User: The target is an LppA family lipoprotein from Oerskovia jenensis: MNTVFRRSVALVTGLLVAGLATGCATERSVDSMQDVKVVAEQGEELLAEVRTAIDQAVGPVTWDEMDASHFTETGEKVDGFRLARYTSANWVVQEPLIADPDRWTAALQATEATLQDHGYSTDTQILGTDKHAVVVWHDDTGRSIELGSSKATVLYFESGPQLGDPVDQ
The starting binder is a nanobody: QVQLVESGGGLVQAGGSLRLSCAASGSTFSTYDIGWYRQAPGKQRDFLAVISDEGDTNYADSVKGRFTISRDNAKNTAYLQMNSLKVEDTAVYYCAAIEFDYRIYYYWGQGTQVTVSS

The predicted pose of the binder on its target:
Amino acid sequence: MNTVFRRSVALVTGLLVAGLATGCATERSVDSMQDVKVVAEQGEELLAEVRTAIDQAVGPVTWDEMDASHFTETGEKVDGFRLARYTSANWVVQEPLIADPDRWTAALQATEATLQDHGYSTDTQILGTDKHAVVVWHDDTGRSIELGSSKATVLYFESGPQLGDPVDQ
Amino acid sequence: QVQLVESGGGLVQAGGSLRLSCAASGSTFSTYDIGWYRQAPGKQRDFLAVISDEGDTNYADSVKGRFTISRDNAKNTAYLQMNSLKVEDTAVYYCAAIEFDYRIYYYWGQGTQVTVSS
Repeated sequence: MNTVFRRSVALVTGLLVAGLATGCATERSVDSMQDVKVVAEQGEELLAEVRTAIDQAVGPVTWDEMDASHFTETGEKVDGFRLARYTSANWVVQEPLIADPDRWTAALQATEATLQDHGYSTDTQILGTDKHAVVVWHDDTGRSIELGSSKATVLYFESGPQLGDPVDQ
Repeated sequence: QVQLVESGGGLVQAGGSLRLSCAASGSTFSTYDIGWYRQAPGKQRDFLAVISDEGDTNYADSVKGRFTISRDNAKNTAYLQMNSLKVEDTAVYYCAAIEFDYRIYYYWGQGTQVTVSS
């Protein structure tokens, strides 16, 4: 859960910066990392596929692109590269799909089917209840897709740590 | 913005029980969903339980039947009752306030250590 939301927390008073803990000091081999810009492009293509799959499953919805995408340096350096992560914009449907359980189930199923075709696995995290929920899918490289619904429905991609700029630059 | 402080962690023998508290300040507690999570060294943060602003609950399969989440809006506090603790429950436990609006925001506490000894 180390996304754009965490910046809000760290900004505050969280000078105790859970942000450094991106918690996740999850050990990753540099051999499994890719250029973060390439990962960002792949993530955007995947988001577009997911939006299309949801549209087909729940009927026409309008997706607004909100909260501009960005890259963040993690502060780590590996094998001559700085590590970075990419966070997409929030893709927002201004209606709460979860308020109609059949539509919410269809959206979840369409998302999961699309992501399984791209190697996302069953380490899915399901957060929430039948009125407010967030579902997160991960692949084995640390990339994630999150779909949440309450007053609106929000979809976004996060790359996890990937290869950023060379250290000498 | 809401600020959260976890308490109630500590050392407990396997099979024992522990009750964690998540005290909120700085904002209206009753409007948030509250979640409990944990993170063991070298692992991702795992979801455990959530309670909505209306009291509906959901649990991770790994803790169903052993853990119970509750909230007391008058005291701005959520709780995680943990029973039948196992060594593998050893972790830092976090609560989060989850703001479901047009966007979803998470506000995390600092964590409290739970250590389960055999």
Where do they meet?

Expert: Mainly along the target's strands and loops, around L127, H132, V134 and S150. The nanobody uses all three CDR loops and some framework, and its numbering here is sequential. Every structure and binding outcome that follows is predicted rather than measured.

User: Each mutant is compared with its parent, the best design so far. Should F100L with Y106R bind worse than the starting design?

Expert: No, it is predicted to bind far better, and becomes the parent. In CDR3, L100 keeps the phenylalanine's contacts with target H132, A133, V134 and S150, adding G148 and a backbone hydrogen bond to S150. Position 106 trades packing against target L127 for a salt bridge with E146. As the pose shifts, binder I104 reaches target E146 and L147, while salt bridges to target K131 and D67 disappear. This comparison cannot divide the credit between the mutations.

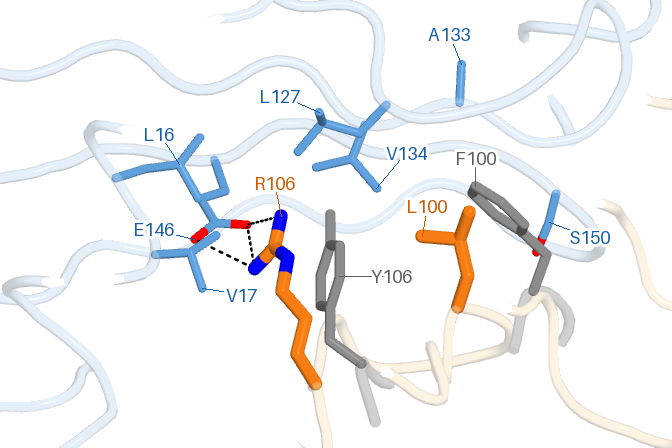
F100L and Y106R near target L127, V134, E146 and S150, with old side chains gray, new ones orange and target residues blue. Only one of the repeated predictions is pictured each time, with dashes for its possible hydrogen bonds; the text follows the consensus of the predictions, so the two can differ.

User: Does Y102F weaken or strengthen the association?

Expert: Neither, as modelled, so the parent stays. Both rings rest against target A152 from CDR3, which suggests that the tyrosine's hydroxyl contributes little.

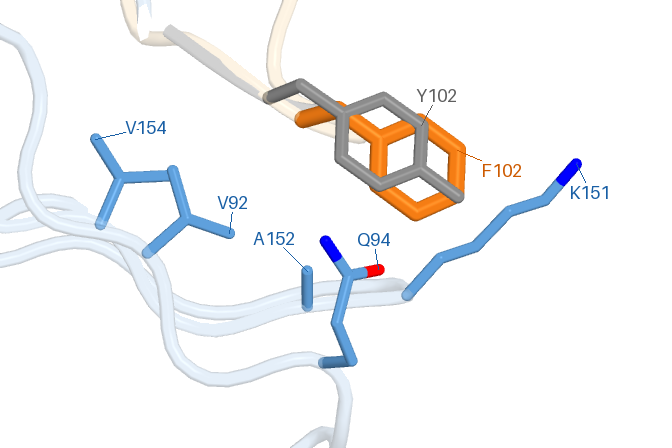
Y102F beside target V92, Q94 and A152.

User: Is it correct that R106P outperforms the parent?

Expert: No, predicted binding is far worse. The arginine pairs with target E146, whereas the proline mutant has no reliable pose. Proline removes the charge and restricts the backbone, so it may also distort CDR3.

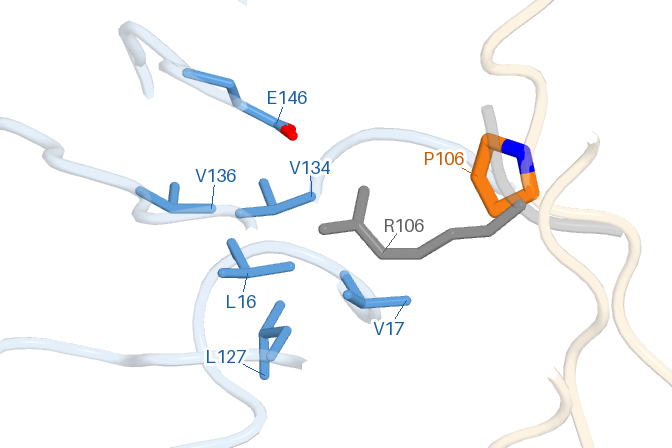
R106P laid onto the parent's pose, near target L127, V134 and E146.

User: Should N58T with R106H bind worse than the parent?

Expert: No, it is expected to bind about as well, and is not carried forward. In CDR2, N58 hydrogen-bonds to the backbone of target G128, while T58 lies against T129. H106 replaces the salt bridge to target E146 with a hydrogen bond, and binder R103 regains its bridge to target D67. A hydrogen bond may be enough at 106, though gains and losses could be cancelling.

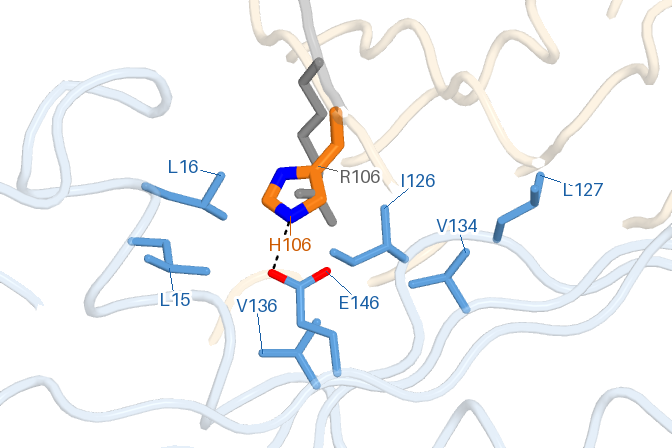
R106H near target L127, V134 and E146.

User: Do D33E and R103I together weaken or strengthen binding?

Expert: They greatly weaken it in the prediction. In the parent, CDR1's D33 packs against target H132 and hydrogen-bonds to it, while CDR3's R103 only grazes target D67, N90 and V154. The mutant cannot be placed with confidence. The longer glutamate might spoil the fit at H132, but either mutation could be responsible.

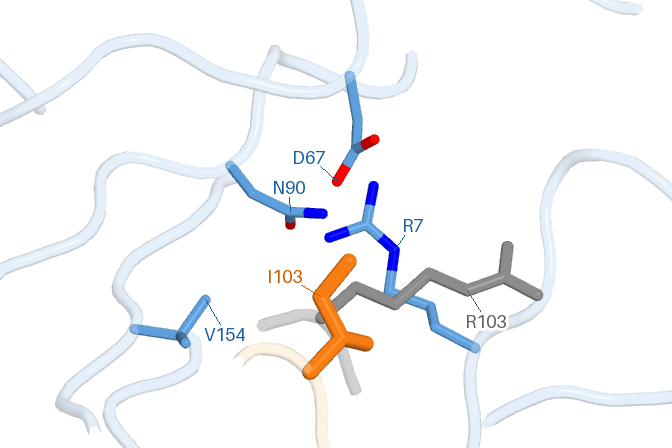
R103I beside target D67, N90 and V154.

User: Does reverting with R106Y outperform the parent?

Expert: No, it is predicted to underperform. The salt bridge to target E146 is lost, and tyrosine merely brushes L127, V134 and E146. Binder I104 also leaves target L147. Because L100 stays, this isolates an advantage of arginine over tyrosine, plausibly its firmer engagement of the carboxylate.

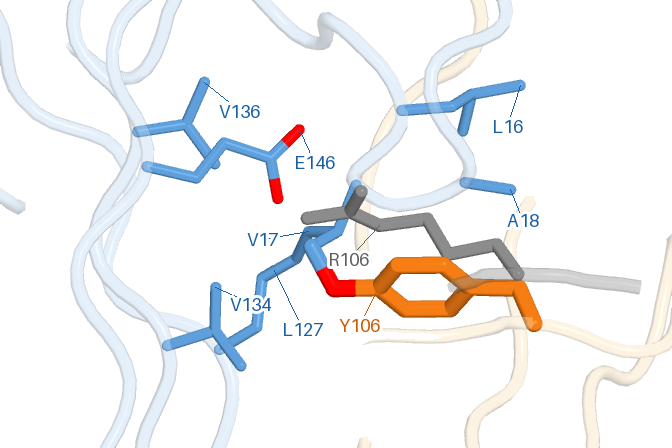
R106Y near target L127, V134 and E146.

User: Would you expect Y102H to bind worse?

Expert: No, computed binding is about the same, so Y102 stays. Histidine keeps target A152, adds M66 and V92, and hydrogen-bonds to Q94. Meanwhile binder D101 loses its salt bridge to target K151, and binder I104 loses target L147. The new contacts may simply offset the lost ones.

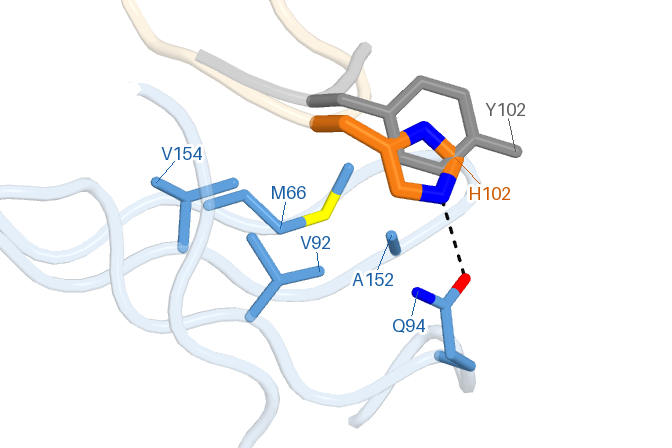
Y102H among target M66, V92, Q94 and A152.

User: Does Y59S with R106A weaken or strengthen the association?

Expert: It weakens the modelled association. Position 59, in CDR2, has no steady target contact with either residue. Alanine at 106 gives up the bridge to target E146 for a faint touch on A18, and binder L100 loses target A133. The missing bridge is the likelier cause, although Y59S could affect the nanobody's own structure.

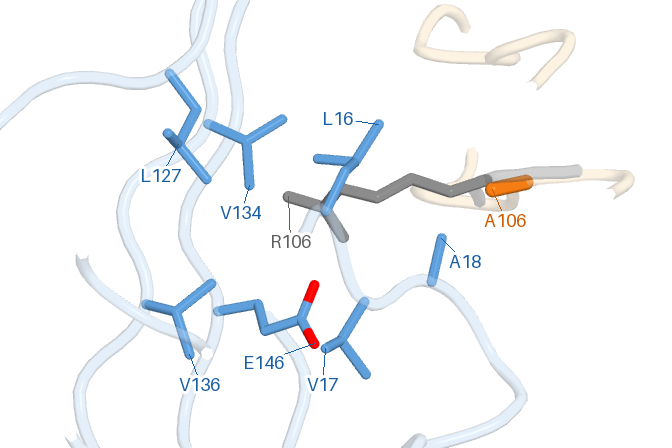
R106A with target A18, V134 and E146.

User: Is it fair to say N58L outperforms the parent?

Expert: No, its predicted binding is worse. Leucine exchanges the hydrogen bond to target G128's backbone for packing against Q125 and I126. The shifted pose also brings binder V50 onto target L127 and binder Y102 onto target K151. That extra packing apparently does not make up for losing a small polar side chain beside the target strand.

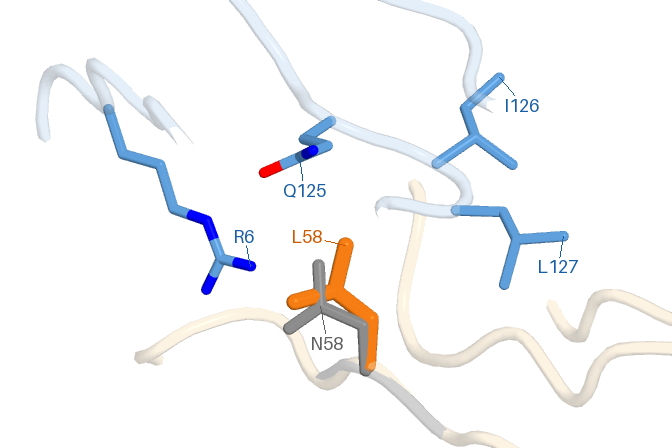
N58L near target Q125, I126 and L127, with the parent laid onto the new pose.

User: Should D53S with R106W bind worse than the parent?

Expert: No, it is predicted to bind better, and both mutations carry forward. CDR2 position 53 only skims target H132 before and after. W106 replaces the salt bridge with a hydrogen bond to target E146 and also packs against V134, though binder D101 loses its bridge to target K151. An indole offers both an NH donor and a broad nonpolar face, which seems to suit this patch, but D53S may contribute too.

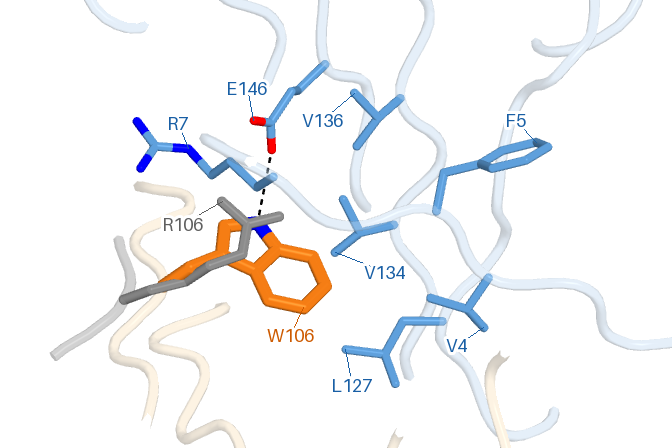
R106W near target L127, V134 and E146.

User: Does E54L with W106Q weaken or strengthen binding?

Expert: It sharply weakens predicted binding, leaving no trustworthy pose. In the parent, CDR2's E54 hardly touches target H132, whereas W106 engages target V134 and E146. Glutamine can donate a hydrogen bond but lacks the large ring. That is a plausible cause, although E54L cannot be excluded.

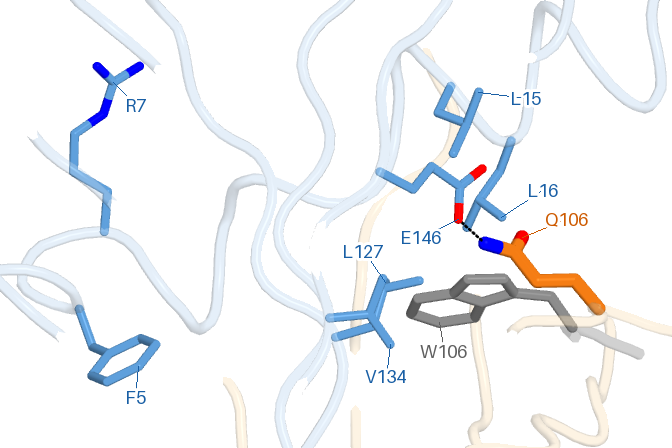
W106Q near target L127, V134 and E146.

User: Is it correct that Y105T outperforms the parent?

Expert: Yes, it does in the prediction, and becomes the parent. Neither residue at this CDR3 position holds a steady target contact. The pose shifts, however, so that binder R103 pairs with target D67 and binder W106 reaches target I126. The effect looks indirect, perhaps because the smaller, beta-branched threonine changes how the loop presents its neighbours.

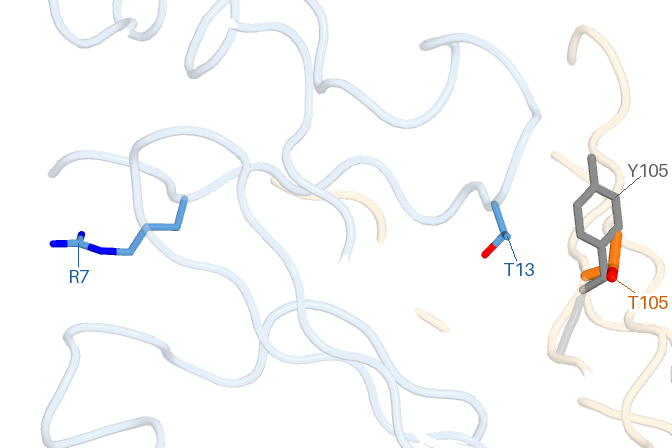
Y105T with target R7 and T13.

User: Should D56I bind worse than the parent?

Expert: Yes, it is predicted to bind far worse. Both residues lie against target T129 from CDR2, and isoleucine even removes a negative charge close to target D130. Yet the pose moves and binder W106 loses target V134. That distant loss may matter, but the local contacts do not explain so large a drop.

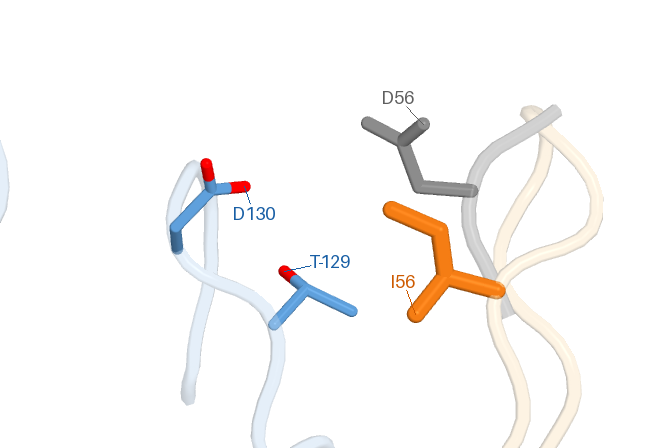
D56I beside target T129 and D130.

User: Does R103K weaken or strengthen the association?

Expert: It does neither in the model, so R103 stays. Lysine loses the salt bridge to target D67 and only brushes D67, N90 and V154, while binder I98 gains contact with target L127. Either the bridge is worth little or the new packing compensates.

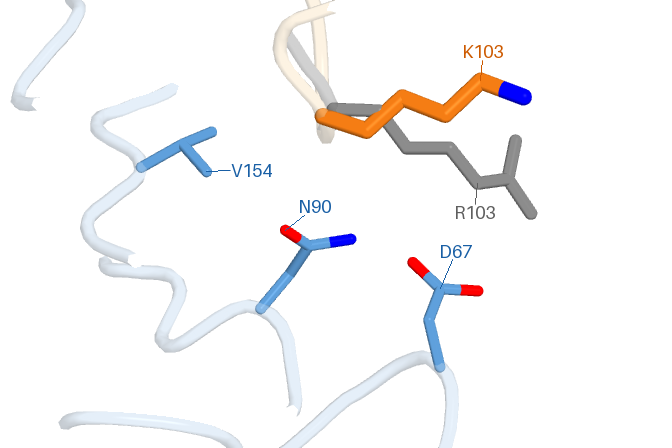
R103K beside target D67, N90 and V154.

User: Does R103K combined with E54D outperform the parent?

Expert: No, predicted binding is on par, and neither is kept. Binder E54 grazes target K131 and H132, and the shorter aspartate grazes only H132. K103 again lacks the bridge to target D67, and binder I104 loses target L147. This supports the idea that the bridge is dispensable.

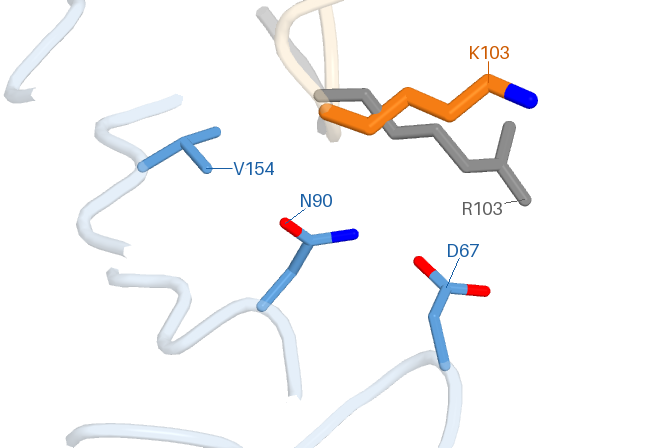
R103K in the double mutant, with target D67, N90 and V154.

User: Should I98V bind worse than the parent?

Expert: No, it is expected to bind better, and is kept. In CDR3, I98 scarcely reaches target V134, whereas V98 sits against target L127. In the shifted pose, binder D33 also meets target L127, framework Y37 hydrogen-bonds to target I126's backbone, and framework Q44 meets target T124. Binder L100 and W106 lose target S149 and I126, respectively. Trimming one carbon may let the nanobody settle more snugly around L127.

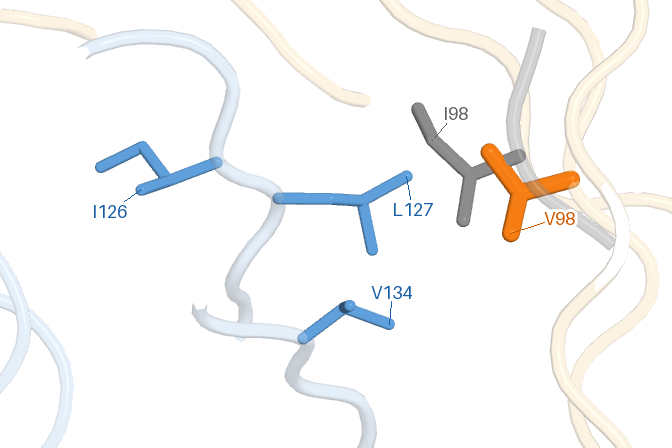
I98V near target I126, L127 and V134.

User: Which design is best overall?

Expert: The one carrying D53S, I98V, F100L, Y105T and Y106W. It is predicted to bind far better than the start, with a confidently modelled interface.
Its sequence is: QVQLVESGGGLVQAGGSLRLSCAASGSTFSTYDIGWYRQAPGKQRDFLAVISSEGDTNYADSVKGRFTISRDNAKNTAYLQMNSLKVEDTAVYYCAAVELDYRITWYWGQGTQVTVSS

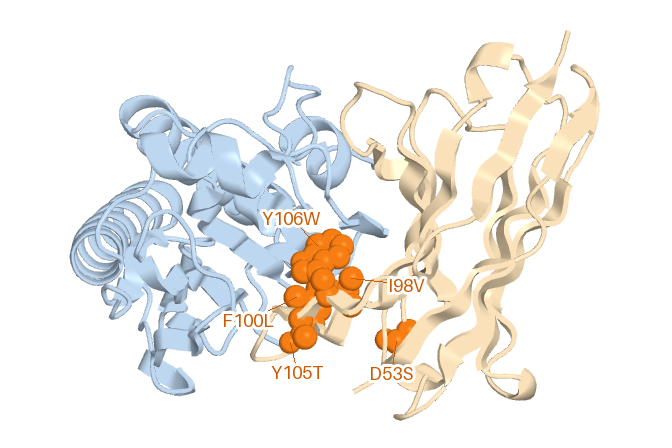
The final complex, with the target pale blue, the binder pale orange and side chains that differ from the start as orange spheres.

User: What does this target want from a binder?

Expert: The predictions favor nonpolar CDR3 side chains over the target's strands: binder V98 on target L127, with binder L100, I104 and W106 around target V134. At 106 they favor a side chain that engages target E146. Arginine, histidine and tryptophan all do, and tryptophan adds packing. Mutants with tyrosine, alanine, proline or glutamine there fare worse, though only tyrosine and proline are tested alone.

Around that core, the predictions favor keeping polar residues: binder D33 at target H132, binder N58 at target G128, and binder D56 at target T129. Threonine is preferred to tyrosine at binder position 105, while 102 accepts other rings and 103 accepts lysine. The changes to avoid are losing the link to target E146, putting branched hydrophobic residues at binder positions 56 or 58, and combining D33E with R103I.